An arginine sits on a strand of the large ribosomal subunit protein eL14, offering a binder both backbone for hydrogen bonding and a long, charged side chain beside a hydrophobic patch. Here a nanobody is designed against that surface.

The target: MSAMEVGRVCVKLKGREAGRRCVIVDIIDRNYVLVTGPEDLTGVRRRRVNMSHLEPLDEKIDIERNATDEEVKAALTA

The starting nanobody: QVQLVESGGGLVQAGGSLRLSCAASGSVTSSDPMGWYRQAPGKQRELVAAIFAGGRTGYADSVKGRFTLSRDNAKNTVYLQMNSLKPEDTAVYYCNVMRWVNYWGQGTQVTVSS

A model of the two together, with the target as the first chain:
Amino acid sequence: MSAMEVGRVCVKLKGREAGRRCVIVDIIDRNYVLVTGPEDLTGVRRRRVNMSHLEPLDEKIDIERNATDEEVKAALTA
Amino acid sequence: QVQLVESGGGLVQAGGSLRLSCAASGSVTSSDPMGWYRQAPGKQRELVAAIFAGGRTGYADSVKGRFTLSRDNAKNTVYLQMNSLKPEDTAVYYCNVMRWVNYWGQGTQVTVSS
């Protein structure tokens, strides 16, 4: 039971990027979050995604809300 | 490192069934999400089914109710039971471990004749 929160690692379940990992970088509303792979790491573009199209994993990284793709990549590869 | 070996593909008549297996070896645990993709000629590779830690599964809309994904953690093996097969299910099926760097098998051909 992993929470949908900033820094949560997820797998996309729908669309062309389905099966790819991404990181939640912002909570937009009750249904939508902003995610990034980042694209050059996982192929997932930075964009809004419906929470029901994501599977949260146990992994979480320490980032601030609206972290840039560079900051996310740094946190993932540190 | 991770090695993935798919098996169980073949030729089957529409309405038939096949069971695909994917044996994973190396540094794979039951916490690693695993899944099956398929790619038909001239089309993009698409996710068919995924299984996550704790056994939760997800399916593409086109296969829901017909395909069932399961995992045998003792053998590090995932199984895709494909029932009520249709000609549009014809594709090469690839097993995958969904990490930051994705690991793919070589694929197994499934051909469904009408």

All structures are computed, and each effect comes from comparing predicted interfaces rather than from measurement. Numbering runs sequentially along each chain, not by an antibody scheme.

The arginine is R21. At the start, the nanobody's CDR3 loop lays W100 against it and target V9, L41, T42, E59 and L76. CDR2 covers target V11, L13 and E55, while the framework meets target A18 and K14. Each variant is made from the template, the best design so far.

## Variant 1: G58Y

Binder G58, in CDR2, has no stable contact with the target. Compared with the start, G58Y is predicted to enhance affinity. The tyrosine rests on target L13 and hydrogen-bonds to its backbone, which probably outweighs losing the salt bridge from binder D61 to target K14. This becomes the template.

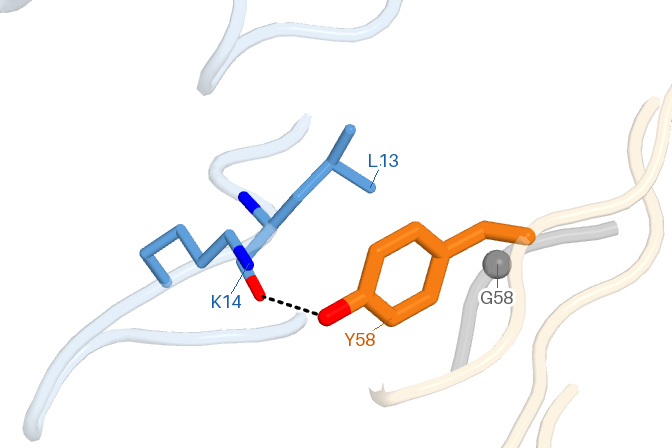
G58Y beside target L13 and K14, with the old side chain gray, the new one orange and target residues blue. Dashes in these pictures mark polar contacts in a single prediction; some don't hold up in repeat predictions, and the text doesn't count them.

## Variant 2: F52Y, R56M, Y58W, R99K

Binder F52 covers target V11, L13, E55 and L57; R56 touches target M1 and pairs with E55; Y58 holds target L13; and R99 grazes target R21. The predictions suggest far poorer binding for these changes. No reliable pose emerges, so no single change can be blamed.

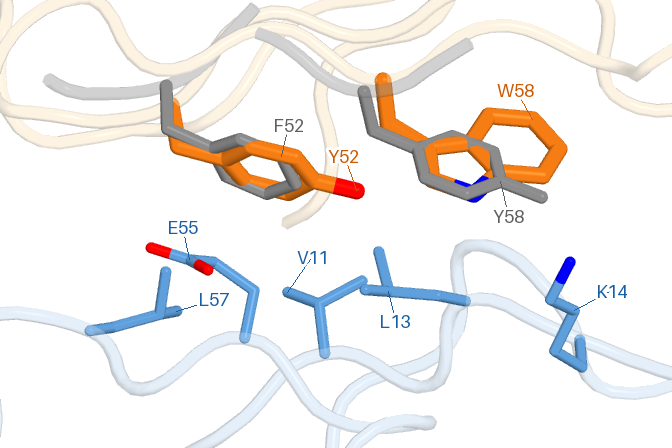
F52Y and Y58W with target V11, L13, K14, E55 and L57.

## Variant 3: F52L

Leucine replaces the binder ring that spans target V11, L13, E55 and L57. Predicted binding is severely impaired. Leucine reaches only L13 and E55, the nanobody shifts, and its Y37 lets go of target A18. A broad, flat ring seems better able to bridge this patch.

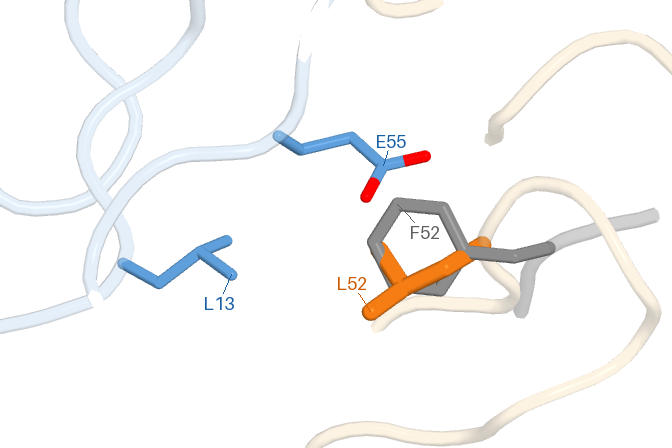
F52L with target L13 and E55, the old binder laid onto the new pose.

## Variant 4: N102S

Binder N102, in CDR3, only brushes target G19 and R20. N102S leaves predicted binding basically where it was. Serine still skims R20, suggesting a peripheral position, and the template keeps asparagine.

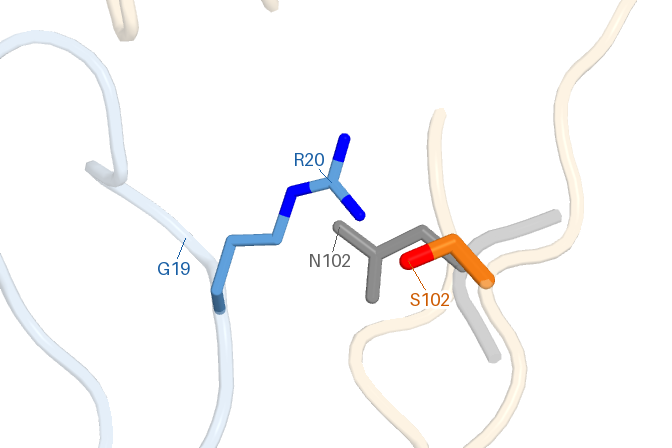
N102S with target G19 and R20.

## Variant 5: Y58I

Isoleucine replaces the binder tyrosine that lies on target L13 and bonds to its backbone. Modelled binding deteriorates sharply versus the template. Isoleucine still touches L13, but the hydrogen bond goes, as does binder F52's contact with L13. Hydrophobicity alone appears insufficient here.

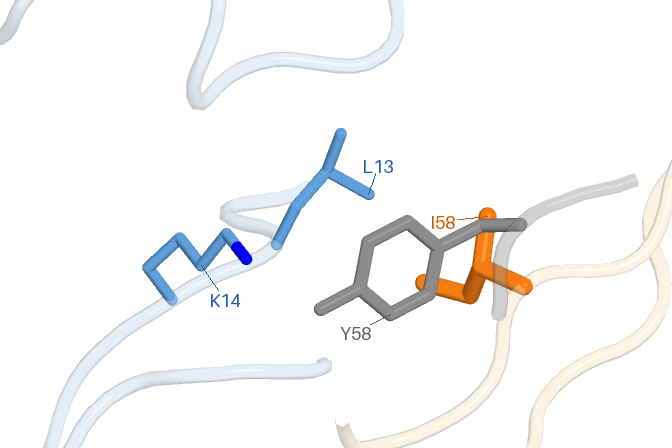
Y58I with target L13 and K14.

## Variant 6: F52L, R56I, R99I, W100N

These changes involve binder F52 and R56, which share target E55, and binder R99 and W100, beside target R21. Together they are predicted to reduce affinity greatly, with no dependable pose. F52L is already costly alone, and losing the tryptophan and a salt bridge plausibly adds to that.

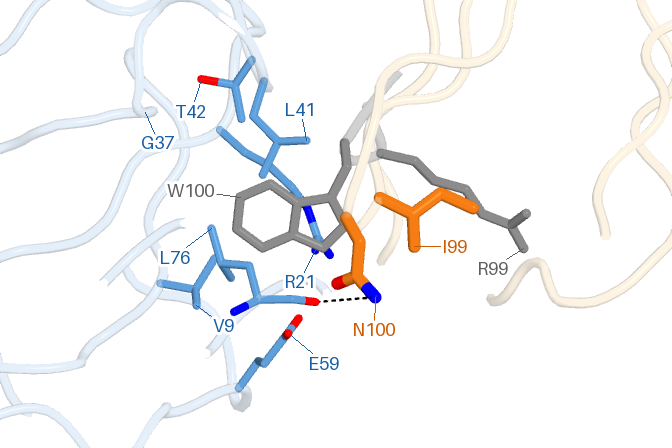
W100N and R99I with target V9, R21, G37, L41, T42, E59 and L76.

## Variant 7: P33D, F52I, Y58F, R99T

Binder P33, in CDR1, shares target L57 with F52, while Y58 sits on target L13 and R99 skims target R21. The computation suggests much poorer binding. Binder D33 gains a salt bridge to R21, but the pose moves, I52 retains only L57, and binder M98 loses its backbone hydrogen bond to R21. The new charge pair apparently cannot make up for the disrupted fit.

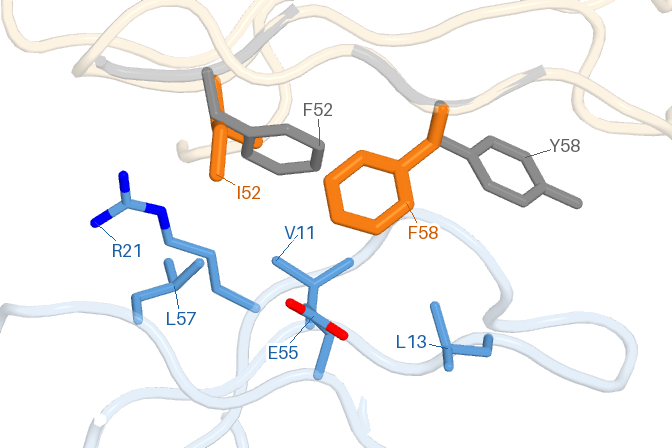
F52I and Y58F with target V11, L13, R21, E55 and L57, the old binder laid onto the new pose.

## Variant 8: Y58W

A larger ring replaces the binder tyrosine on target L13. Predicted binding is roughly preserved. Tryptophan lies against L13 without the backbone hydrogen bond. Isoleucine also lacks that bond and fares far worse, so an aromatic face may be what matters most. The template keeps tyrosine.

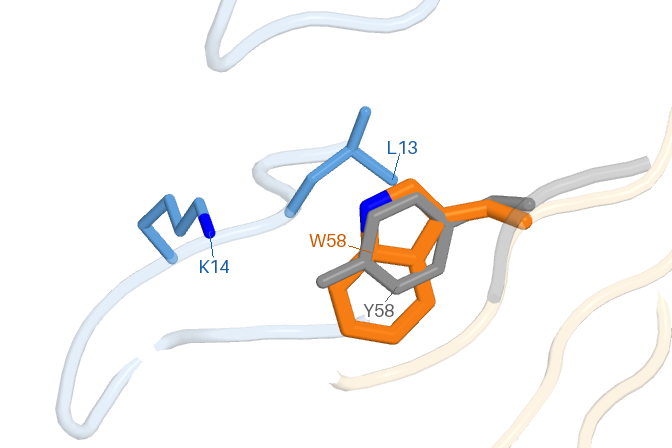
Y58W with target L13 and K14.

## Variant 9: R56D, Y58R, M98F, W100D

Binder R56 pairs with target E55, Y58 holds target L13, M98 meets target G19 and R21, and W100 covers the hydrophobic patch. These changes push predicted binding steeply downward, leaving no trustworthy pose. An acid facing E55 and another facing nonpolar residues are likely liabilities, though neither is isolated.

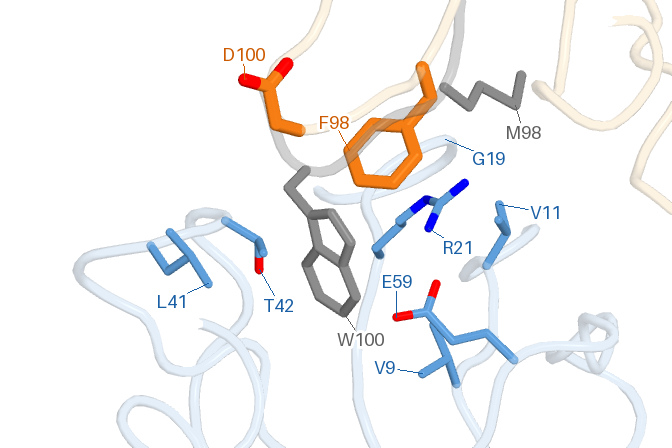
W100D and M98F with target V9, V11, G19, R21, L41, T42 and E59, the variant laid onto the earlier design's pose.

## Variant 10: D32G, R56K, M98F, R99G

Binder D32 has no lasting contact, R56 pairs with target E55, M98 lies on target G19 and bonds through its backbone to target R21, and R99 grazes R21. Modelled binding improves over the template.

K56 keeps the salt bridge and also nestles against E55, while F98 retains methionine's contacts. The glycines contribute little or no contact. Such similar contacts do not reveal which change helps, and all four are carried forward.

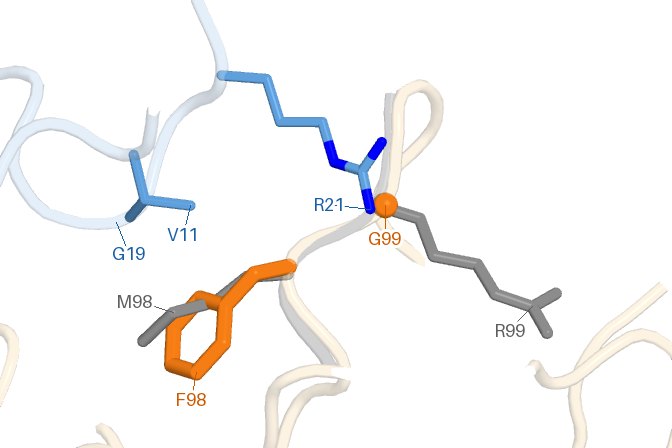
M98F and R99G with target V11, G19 and R21.

## Variant 11: A53Y

Binder A53, in CDR2, makes only glancing contact with target D58. A53Y is predicted to reduce affinity. Tyrosine presses against that aspartate, but binder Y37 loses its hydrogen bond to the backbone of target A18. The added bulk may disturb the fit elsewhere.

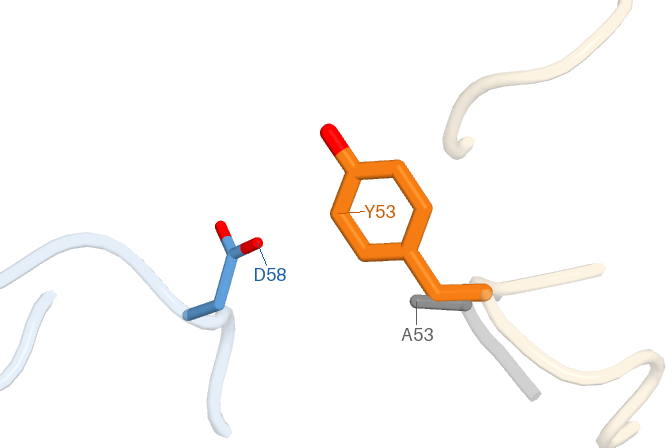
A53Y with target D58.

## Variant 12: F52N, Y58S, F98Y, W100F

Binder F52 and Y58 flank target L13, F98 covers target G19, and W100 lies beside target R21. The predictions point to far poorer binding, with no convincing pose. Trading both CDR2 rings for small polar groups is a plausible cause, but the changes cannot be separated.

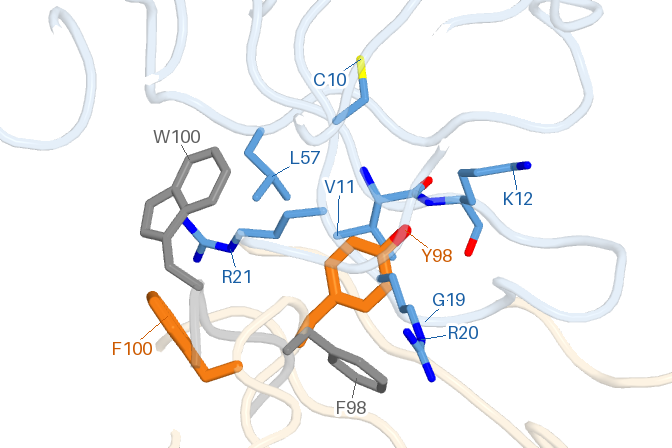
W100F and F98Y with target C10, V11, K12, G19, R20, R21 and L57, the variant laid onto the earlier design's pose.

## Variant 13: W100R

Binder W100 contacts target V9, R21, L41, T42 and L76. Under W100R, computed binding is badly impaired. The pose shifts, and the arginine pairs with target E59 but sits near the positive R21. Lost hydrophobic packing and charge repulsion probably outweigh the salt bridge.

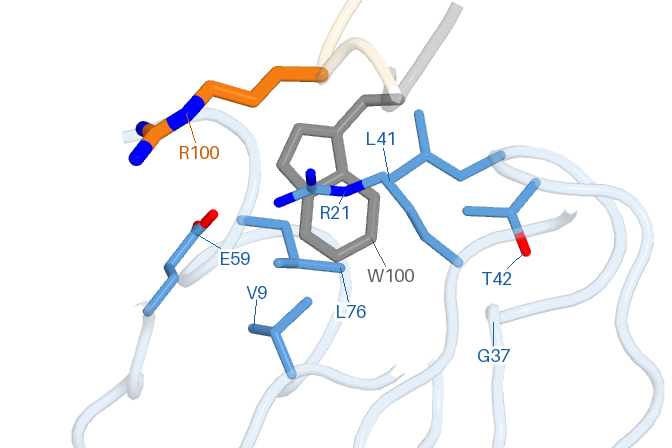
W100R with target V9, R21, G37, L41, T42, E59 and L76.

## Variant 14: Y58D

Aspartate replaces the binder ring on target L13. This drives predicted binding far down, and the pose becomes uncertain. A short, charged side chain is presumably a poor cover for leucine.

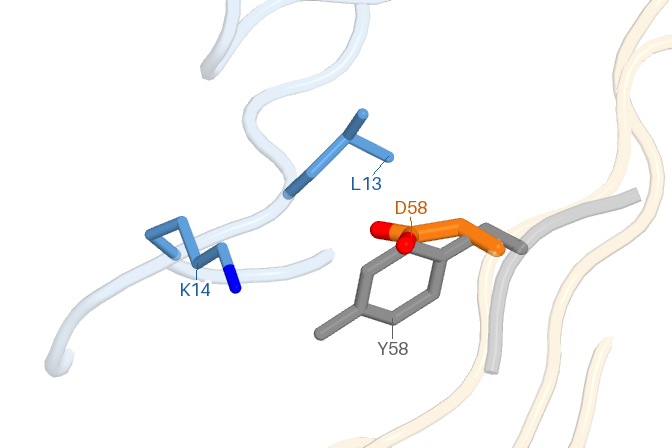
Y58D with target L13 and K14, the variant laid onto the earlier design's pose.

## Variant 15: Y58H

Histidine takes the place of binder Y58, which touches target L13 and bonds to its backbone. Predicted binding improves over the template. Histidine keeps both interactions. Its smaller ring may fit more comfortably, though the contacts do not explain the gain. Y58H joins the template.

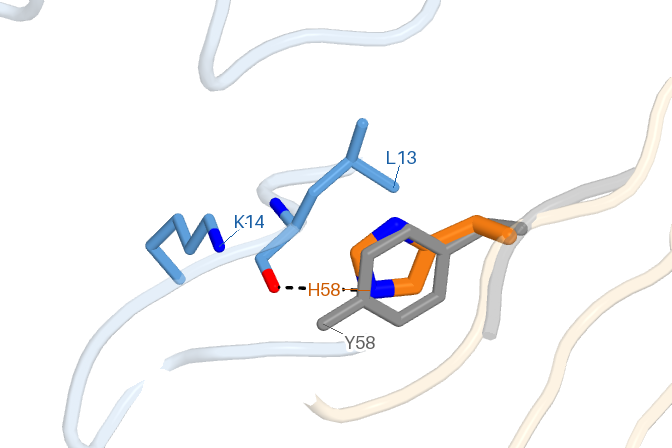
Y58H with target L13 and K14.

## Variant 16: F52L

F52L returns on the updated template, where binder F52 still spans target V11, L13, E55 and L57. It is predicted to reduce affinity greatly, this time without a reliable pose. The nearby changes apparently do not relieve the need for this ring.

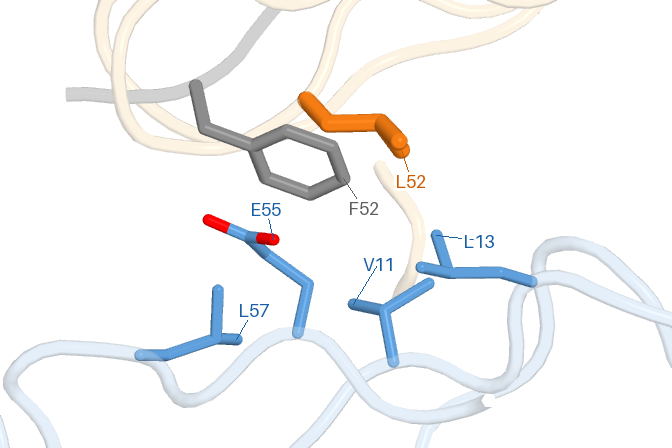
F52L with target V11, L13, E55 and L57.

## Variant 17: F98T

Binder F98 rests on target G19 and makes a backbone hydrogen bond to target R21. Modelling F98T suggests much poorer binding, and no clear pose results. Glycine has no side chain to meet a partner, so threonine may be too short to fill the space that methionine or phenylalanine occupies.

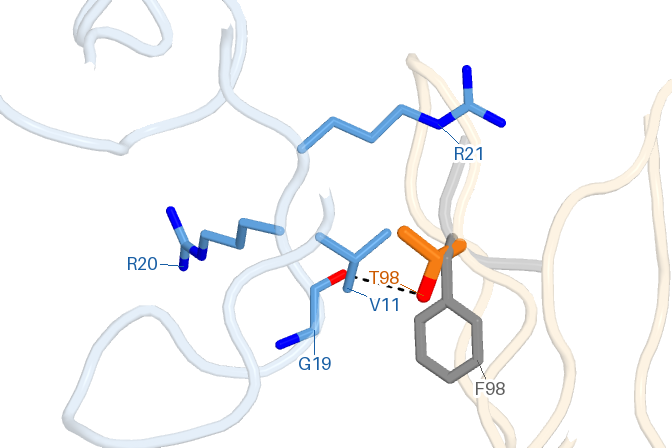
F98T with target V11, G19, R20 and R21.

## Variant 18: F98R

Arginine replaces the same binder ring over target G19. Expected binding is heavily impaired, and the pose is unresolved. Arginine has the length, but its charge probably suits neither the nonpolar contact nor the nearby target R21.

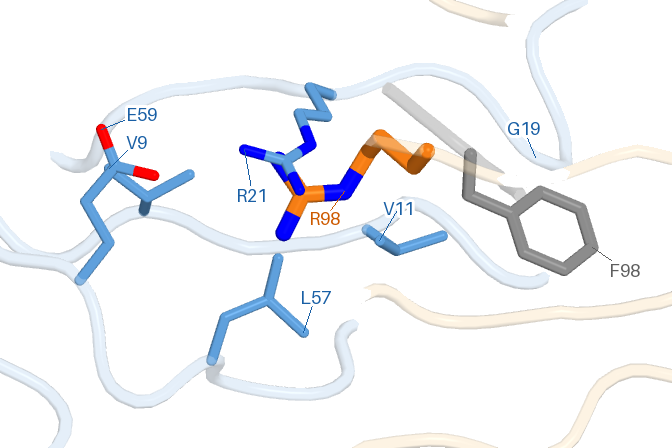
F98R with target V9, V11, G19, R21, L57 and E59, the variant laid onto the earlier design's pose.

## What eL14 wants from a binder

The best design is variant 15, predicted to bind far better than the start, with a confidently modelled interface. It carries D32G, R56K, G58H, M98F and R99G.

Its sequence: QVQLVESGGGLVQAGGSLRLSCAASGSVTSSGPMGWYRQAPGKQRELVAAIFAGGKTHYADSVKGRFTLSRDNAKNTVYLQMNSLKPEDTAVYYCNVFGWVNYWGQGTQVTVSS

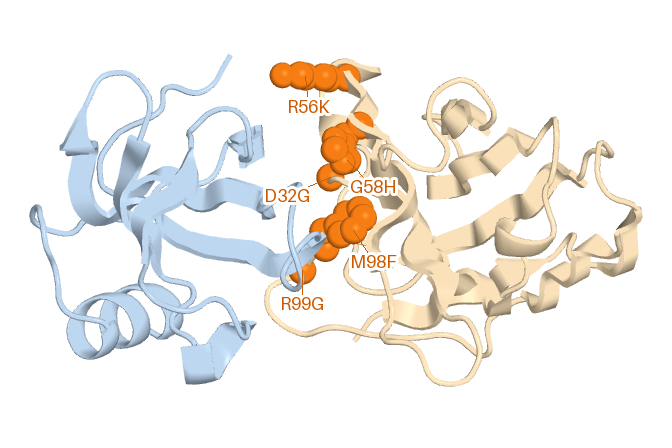
The final complex, with the target pale blue, the binder pale orange and side chains that differ from the start as orange spheres.

In CDR2, the predictions favor phenylalanine at 52, spanning target V11, L13, E55 and L57, and an aromatic ring at 58 against L13. Histidine, which also bonds to L13's backbone, does best of those tried. In CDR3, they favor a sizeable nonpolar residue at 98 over target G19, with its backbone bonded to target R21, and tryptophan at 100 on the patch around target V9, L41 and L76.

Around this core, the favored design keeps a positive residue at 56 for target E55, binder D61 for target K14, and binder Y37 and L47 against target A18, although none of these is tested alone. Binder position 102 tolerates serine.

The predictions disfavor branched aliphatic replacements for the CDR2 rings, aspartate at 58, a bulky tyrosine at 53, threonine at 98, and arginine at 98 or 100. On this surface, they reward keeping the rings seated over trading them for new salt bridges.